# Editing a minibinder against ribosomal RNA small subunit methyltransferase G

The target is ribosomal RNA small subunit methyltransferase G: MIKDAGNGASAGMDLPQTDVLEGNQVLAQVLGDALAPLKVFHEKLAREGVERGIIGPRDQGIIWERHILNSAAIVPFVKEALAEGIGPRIADVGSGGGFPGIVLAACMPSCDVTLIEPMERRVLWLGEVIDEMNLENVTVIRKRAEEVMPSSKKVDKSGRRKVRRVENHPRHQNSGMGGSNRRGSERGANESEIVGDSSQAPYDMVTCRAVAPMTKLTSWTLPLLHAGGRLIALKGRSAEAEIDKAAKEIKKNRGMNPRVCEAPVGPGLEETHVVLVDKV

The starting binder: MRRRRDDDDDDDDEFLEEIWELLAEILQELYRRGDPRARRELAKLIELIEYNPDLSREQILKKVEQFMRYNGFDPSGYGDFFRRILRRFR

Co-folded model of the target and the binder:
Amino acid sequence: MIKDAGNGASAGMDLPQTDVLEGNQVLAQVLGDALAPLKVFHEKLAREGVERGIIGPRDQGIIWERHILNSAAIVPFVKEALAEGIGPRIADVGSGGGFPGIVLAACMPSCDVTLIEPMERRVLWLGEVIDEMNLENVTVIRKRAEEVMPSSKKVDKSGRRKVRRVENHPRHQNSGMGGSNRRGSERGANESEIVGDSSQAPYDMVTCRAVAPMTKLTSWTLPLLHAGGRLIALKGRSAEAEIDKAAKEIKKNRGMNPRVCEAPVGPGLEETHVVLVDKV
Amino acid sequence: MRRRRDDDDDDDDEFLEEIWELLAEILQELYRRGDPRARRELAKLIELIEYNPDLSREQILKKVEQFMRYNGFDPSGYGDFFRRILRRFR
Repeated sequence: MIKDAGNGASAGMDLPQTDVLEGNQVLAQVLGDALAPLKVFHEKLAREGVERGIIGPRDQGIIWERHILNSAAIVPFVKEALAEGIGPRIADVGSGGGFPGIVLAACMPSCDVTLIEPMERRVLWLGEVIDEMNLENVTVIRKRAEEVMPSSKKVDKSGRRKVRRVENHPRHQNSGMGGSNRRGSERGANESEIVGDSSQAPYDMVTCRAVAPMTKLTSWTLPLLHAGGRLIALKGRSAEAEIDKAAKEIKKNRGMNPRVCEAPVGPGLEETHVVLVDKV
Repeated sequence: MRRRRDDDDDDDDEFLEEIWELLAEILQELYRRGDPRARRELAKLIELIEYNPDLSREQILKKVEQFMRYNGFDPSGYGDFFRRILRRFR
């Protein structure tokens, strides 16, 4: 069987399909000022997304709706949280190809978005996306969510509160790094140190596209939140059954008031579902 | 049970679970009232409790009571909770 590399002769039929929403006024209606940087993201997804495993092959003609507009559906809930007095430091857990985190950052330049992603391939992809979109409010951390949690929030199997160590030599613990990491020997101009500090848990909000059951997702996300923060997760149609099944895990992680909202994706487009959980 | 069990860590965990349940009710009411300043103050209290394991149960209860009175929550309106807590964790 011959691979299709030579099908270029019928090129129009073998090329990636044009997105069904390309040029549609819904994009500007939903995305506003974010449309320009999100066109850059869309073009990169269309060019590279299938080959790099970011999107499925069936998504090639529906990237705007399935990934970008669907991710943007959390933006009204982020705005609502801000209006309620929740702060603007957001972690996107398991960012993967950048959903919803990259889209959120483009739509909400006043928020600080940290993308938490353990896979090196995805981190490299996210860095390229951020650079090409010229985003200034995004940091990528190559870690699992468990590695970002504050140590005082770690709980052994008995649920015990860990003793907070006053330890103390945080300055002394970092001195070795200063000596070995001073490539260029610059002080005060090291923005990566500032970005690293501003990207640490706890956060005011946590976002995710739920690719795992709520029971697992809850344990990865709620410990990252300040008291009074909010989890905002994209979920599918089974979201209500999932939060019912996860009720004990939500309570164990000091979540409260889990609820499902239908979220508009755009005029004439099918709604998606957003799960909200408040943190105590 | 007035007396601690053999495992004081289990009693502290149960105490904190009861505190979190009360503070969850208060937080829900503060959302309903639309009081973001009180919500921020509640968040500070919660994190004070989390990050100060040296606080005794009575110190925690006193701080929670003070927050409630200052913000218009009458502790007697939560009487089942406080009776249950005082009975279990004296």

All structures and binding outcomes here are predictions from modelled interfaces, not measurements.

Mutant 1. W20Y replaces a tryptophan in the binder's first helix that rests against target R254. Predicted binding is about level with that of the starting binder, which remains the working design. Y20 keeps the packing and adds a hydrogen bond to R254. Either aromatic ring seems an adequate partner for the arginine, and the extra bond brings no evident gain.

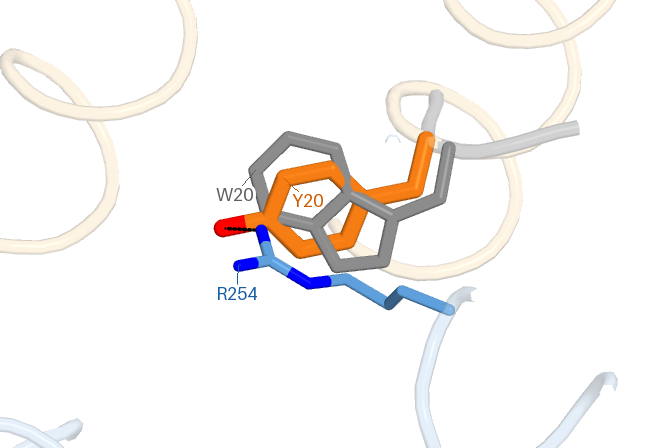
W20Y beside target R254, with the old side chain in gray, the new one in orange and the target in blue. Each close-up shows one of several predicted models, with close polar atoms joined by dashes; the text follows the consensus of the predictions, so the two can differ.

Mutant 2. D13V+R39A+Y51H spans two helices. D13, in the first, has no stable target contact; in the second, R39 packs against target E84 and hydrogen-bonds to its backbone, while Y51 leans on target S152. One would expect this mutant to bind far more weakly than the working design. No reliable bound arrangement emerges. Losing the arginine's contacts is a plausible cause, but the three edits cannot be separated.

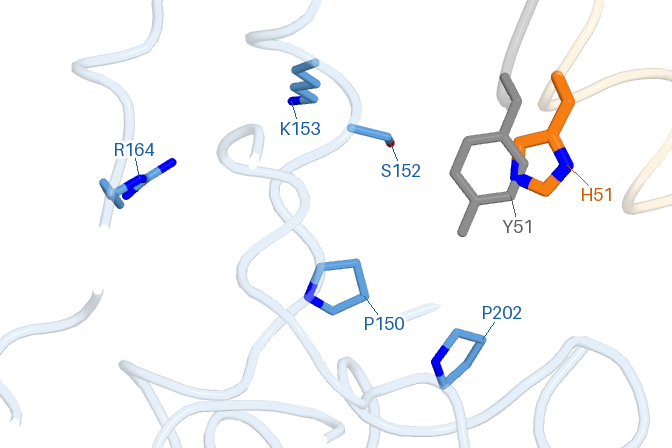
Y51H with target P150, S152, K153, R164 and P202.

Mutant 3. Y31Q replaces a first-helix tyrosine that packs against target M256 and hydrogen-bonds to the backbone of target G228. The prediction is a better binder, and this becomes the working design. Q31 only grazes target E84, R230 and D278, but the binder shifts. Its R39 trades the backbone bond to target E84 for one to G228 and packs against target I86, while binder P36 meets E84. Binder A43 and Y51 leave target A227 and S152, respectively. Removing the bulky ring may help by letting R39 take over at G228.

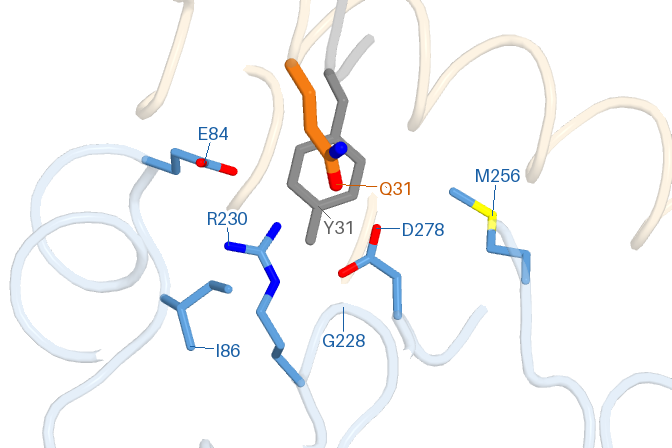
Y31Q among target E84, I86, G228, R230, M256 and D278.

Mutant 4. E47D shortens a second-helix glutamate that hydrogen-bonds to target H226 and the backbone of target A227, and also packs against A227. Once it is introduced, the modelled interaction weakens greatly. The binder shifts, and D47 retains only the H226 bond. The shorter reach may be costly in this setting, where binder A43 has already left A227.

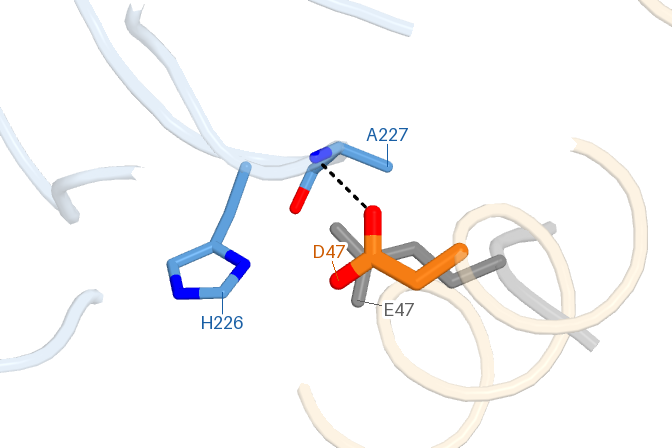
E47D beside target H226 and A227.

Mutant 5. D9E+E50A+Y51F removes the salt bridge between second-helix E50 and target R254; neither D9 nor Y51 has a lasting contact in the working design. Under these edits, interaction is predicted to be strongly disfavoured. The binder cannot be placed with confidence. Alanine offers R254 no polar partner, which may matter, though the other edits could contribute.

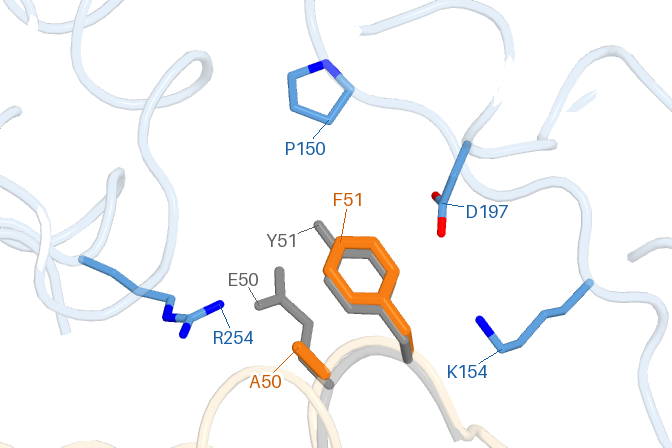
Y51F and E50A laid onto the earlier design's pose, with target P150, K154, D197 and R254.

Mutant 6. A24L+E47D+Y51F enlarges first-helix A24, which nestles against target M256 and V280, shortens E47 at target H226 and A227, and alters the unengaged Y51. Computed binding is far worse than that of the working design. The binder sits differently: D47 makes both hydrogen bonds and F51 meets target P150 and P202, but L24 merely brushes M256. Leucine may be too large for the alanine's place, although it is not tested alone.

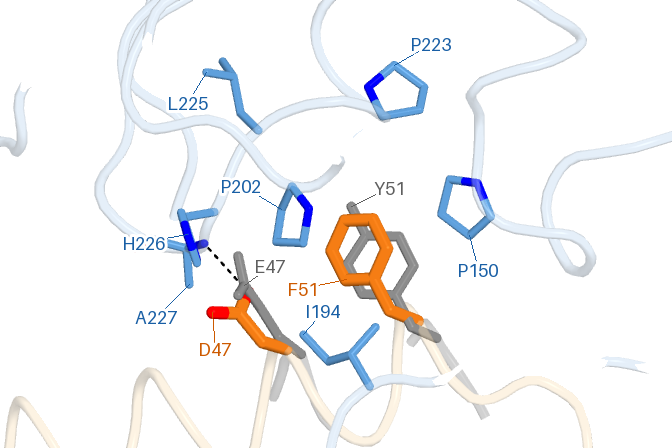
Y51F and E47D, with the old binder laid onto the new pose, near target P150, P202, H226 and A227.

Mutant 7. P36I+L48Y+E50T lies wholly in the second helix, where P36 touches target E84, L48 has no steady partner and E50 forms a salt bridge with target R254. One would expect tighter binding from this mutant, and all three edits enter the working design. I36 still meets E84, Y48 remains unengaged, and T50 hydrogen-bonds to R254. As the binder shifts, its A43 regains target A227, its R39 packs against target G228 instead of E84, and its R40 stops packing against target G85. Replacing proline might steady the helix, but no edit can be credited individually. The salt bridge, at least, appears dispensable here.

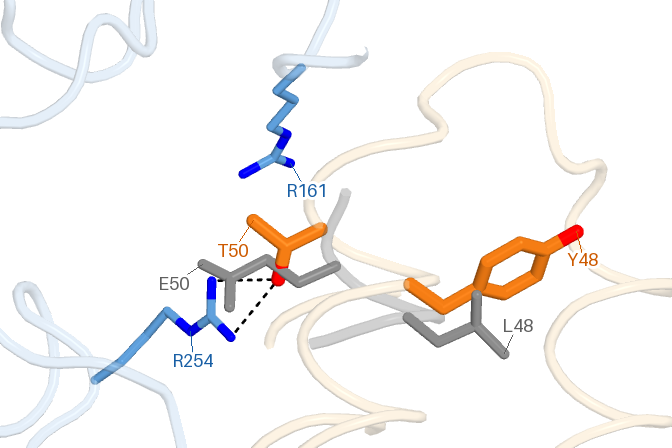
E50T and L48Y with target R161 and R254.

Mutant 8. D13A+L16M+L23R alters the first helix, where D13 has no stable contact, L16 skims target R161 and L23 skims target V280. The prediction is a much worse binder, with no dependable bound structure. Such faint contacts do not explain the loss. One possibility is that a charge at position 23 disturbs the binder's own hydrophobic packing.

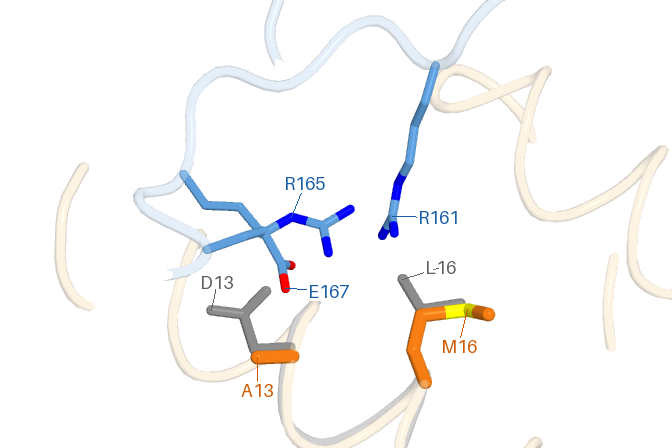
D13A and L16M laid onto the earlier design's pose, with target R161, R165 and E167.

Mutant 9. D10Y+Q28M+R40L changes the unengaged D10, first-helix Q28, which lightly touches target M256 and N257, and second-helix R40, which hydrogen-bonds to the backbone of target G85. With these edits, the predicted interaction weakens sharply. M28 packs against N257, Y10 and L40 find no steady partner, and binder R39 loses its packing against target G228 as the pose shifts. Leucine's side chain cannot donate a hydrogen bond, which may account for part of the loss.

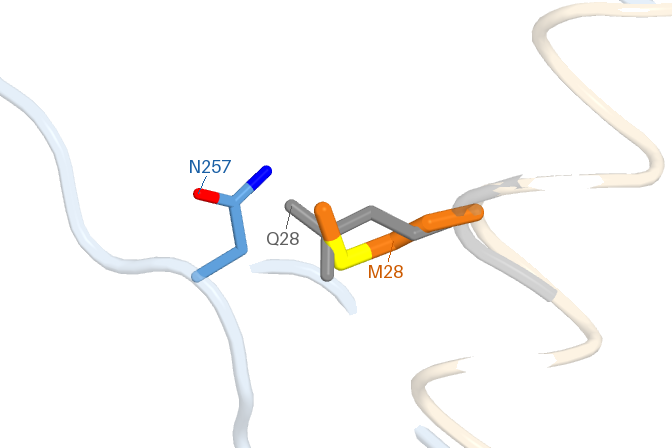
Q28M beside target N257.

Mutant 10. K44R exchanges one positive side chain for another at a second-helix position without a lasting target contact. Interaction is predicted to be essentially unaffected, and the working design keeps K44. The pose shifts, but R44 is no more engaged than the lysine, which probably explains the indifference.

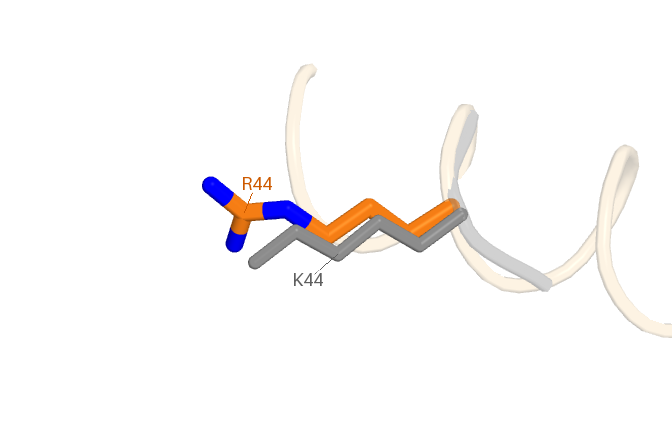
K44R, with no target residue close enough to be drawn.

Mutant 11. D13N+E21A+A24R falls in the first helix. D13 is unengaged, E21 packs against target K251 and forms a salt bridge with it, and A24 sits against target M256 and V280. Predicted binding is far poorer than that of the working design, and no trustworthy pose results. The lost charge pair could be responsible, as could crowding at position 24, which would also fit the mutant carrying A24L.

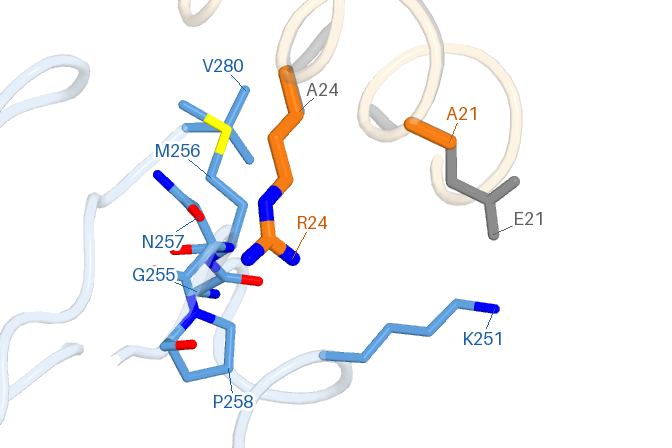
A24R and E21A laid onto the earlier design's pose, near target K251, M256 and V280.

Mutant 12. R39H replaces the arginine that packs against target I86 and G228 and hydrogen-bonds to the G228 backbone, close to the like charge of target R230. This mutant is expected to bind much more weakly. H39 keeps the packing but loses the bond. The binder shifts, and its A24, L27 and E47 lose packing against target V280, M256 and H226, respectively. Arginine's long reach to the backbone seems to help position both helices.

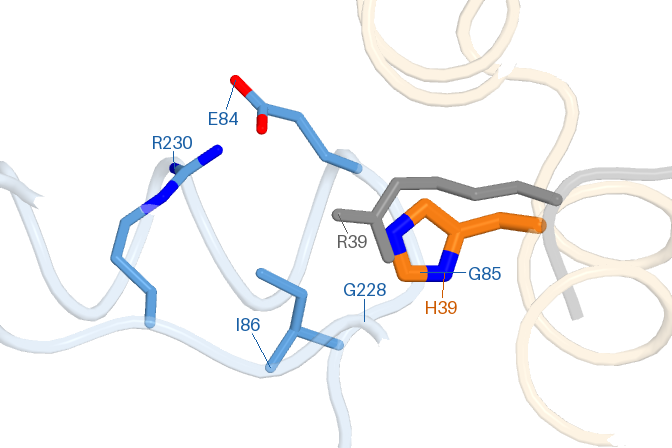
R39H among target E84, G85, I86, G228 and R230.

Mutant 13. R39K+E47A+P53E changes R39, bonded to target G228, E47, bonded to target H226 and A227, and the loop residue P53, which just brushes target R160 and R161. The prediction is a far worse binder, whose placement is uncertain. Lysine keeps the charge but lacks arginine's broad hydrogen-bonding group, and alanine cannot make the glutamate's bonds, so the blame may be shared.

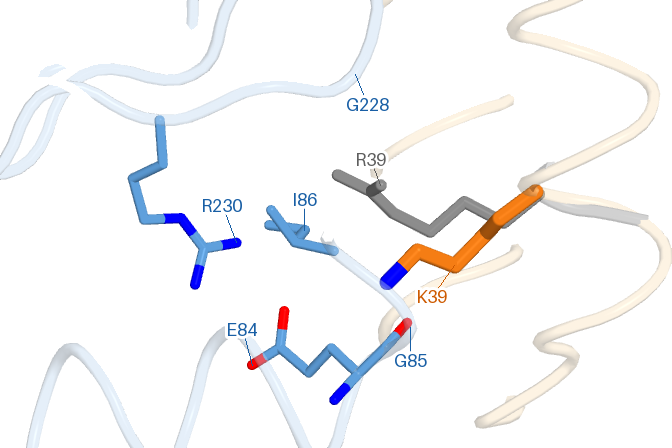
R39K laid onto the earlier design's pose, near target I86, G228 and R230.

Mutant 14. D10P+R39A+I46L alters the unengaged D10, R39 at target I86 and G228, and second-helix I46, which lies against target A227 and V280. Once these are introduced, the computed interaction weakens greatly, leaving no convincing pose. Losing the arginine again fits the result, though a proline in the first helix or a reshaped side chain at 46 could also hurt.

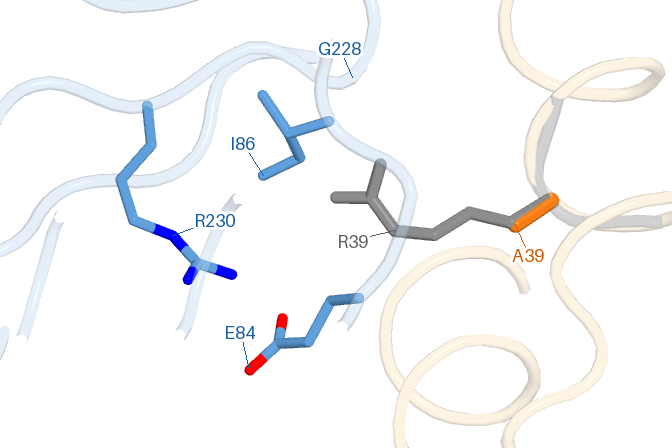
R39A laid onto the earlier design's pose, with target E84, I86, G228 and R230.

Mutant 15. R39E reverses the charge of the residue that bonds to target G228 and sits near target R230. Under this edit, interaction is predicted to be heavily disfavoured, and the binder finds no well-defined position. Glutamate might attract R230, but it cannot donate a hydrogen bond to a backbone carbonyl and may repel target E84. The backbone bond apparently matters more than relieving the repulsion between arginines.

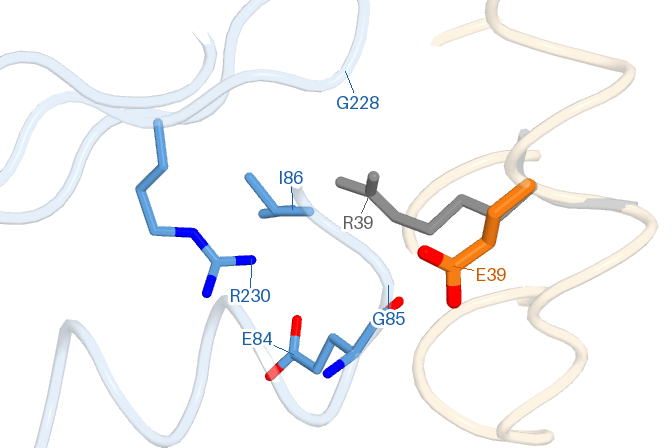
R39E laid onto the earlier design's pose, near target E84, G228 and R230.

Mutant 16. E47D shortens the glutamate that now packs against target H226 and A227 and hydrogen-bonds to both. Predicted binding is better than that of the working design, and the edit is kept. The binder shifts, and D47 gives up the packing but holds both bonds, including the one to the A227 backbone lost in mutant 4. The two mutants differ only by P36I+L48Y+E50T, which probably seats the helix so that the shorter side chain can reach both partners.

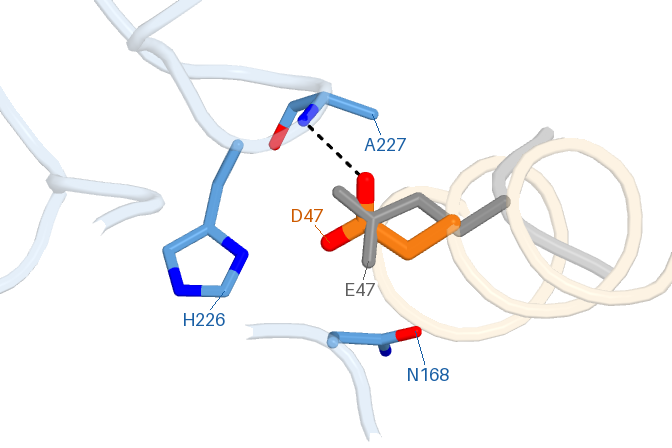
E47D with target N168, H226 and A227.

The best design overall carries Y31Q+P36I+E47D+L48Y+E50T and is predicted to bind far better than the start, through a confidently modelled interface: MRRRRDDDDDDDDEFLEEIWELLAEILQELQRRGDIRARRELAKLIDYITYNPDLSREQILKKVEQFMRYNGFDPSGYGDFFRRILRRFR

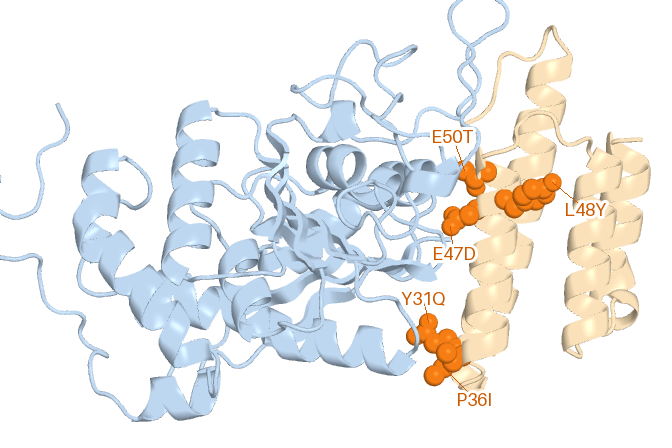
The final complex, with the target in pale blue, the binder in pale orange and side chains that differ from the start as orange spheres.

The predictions favour a binder whose second helix hydrogen-bonds to the backbone of the target's loops. The clearest preference is arginine at binder position 39, reaching target G228. Position 47 suits an acidic side chain that reaches both target H226 and A227, with the better length depending on the surrounding sequence. Binder R40 bonds to target G85 and binder T50 to target R254, while binder I36, A43 and I46 supply nonpolar packing, though none of these is tested alone.

On the first helix, the predictions favour glutamine over tyrosine at 31 and accept either tryptophan or tyrosine at 20. The best design also keeps E21 paired with target K251, and a small A24 and hydrophobic L27 against target V280 and M256. Above all, the predictions argue against replacing R39. With less certainty, because the edits come in groups, they discourage bulk at 24, charge at 23, and removing the polar groups at 21, 40, 47 or 50.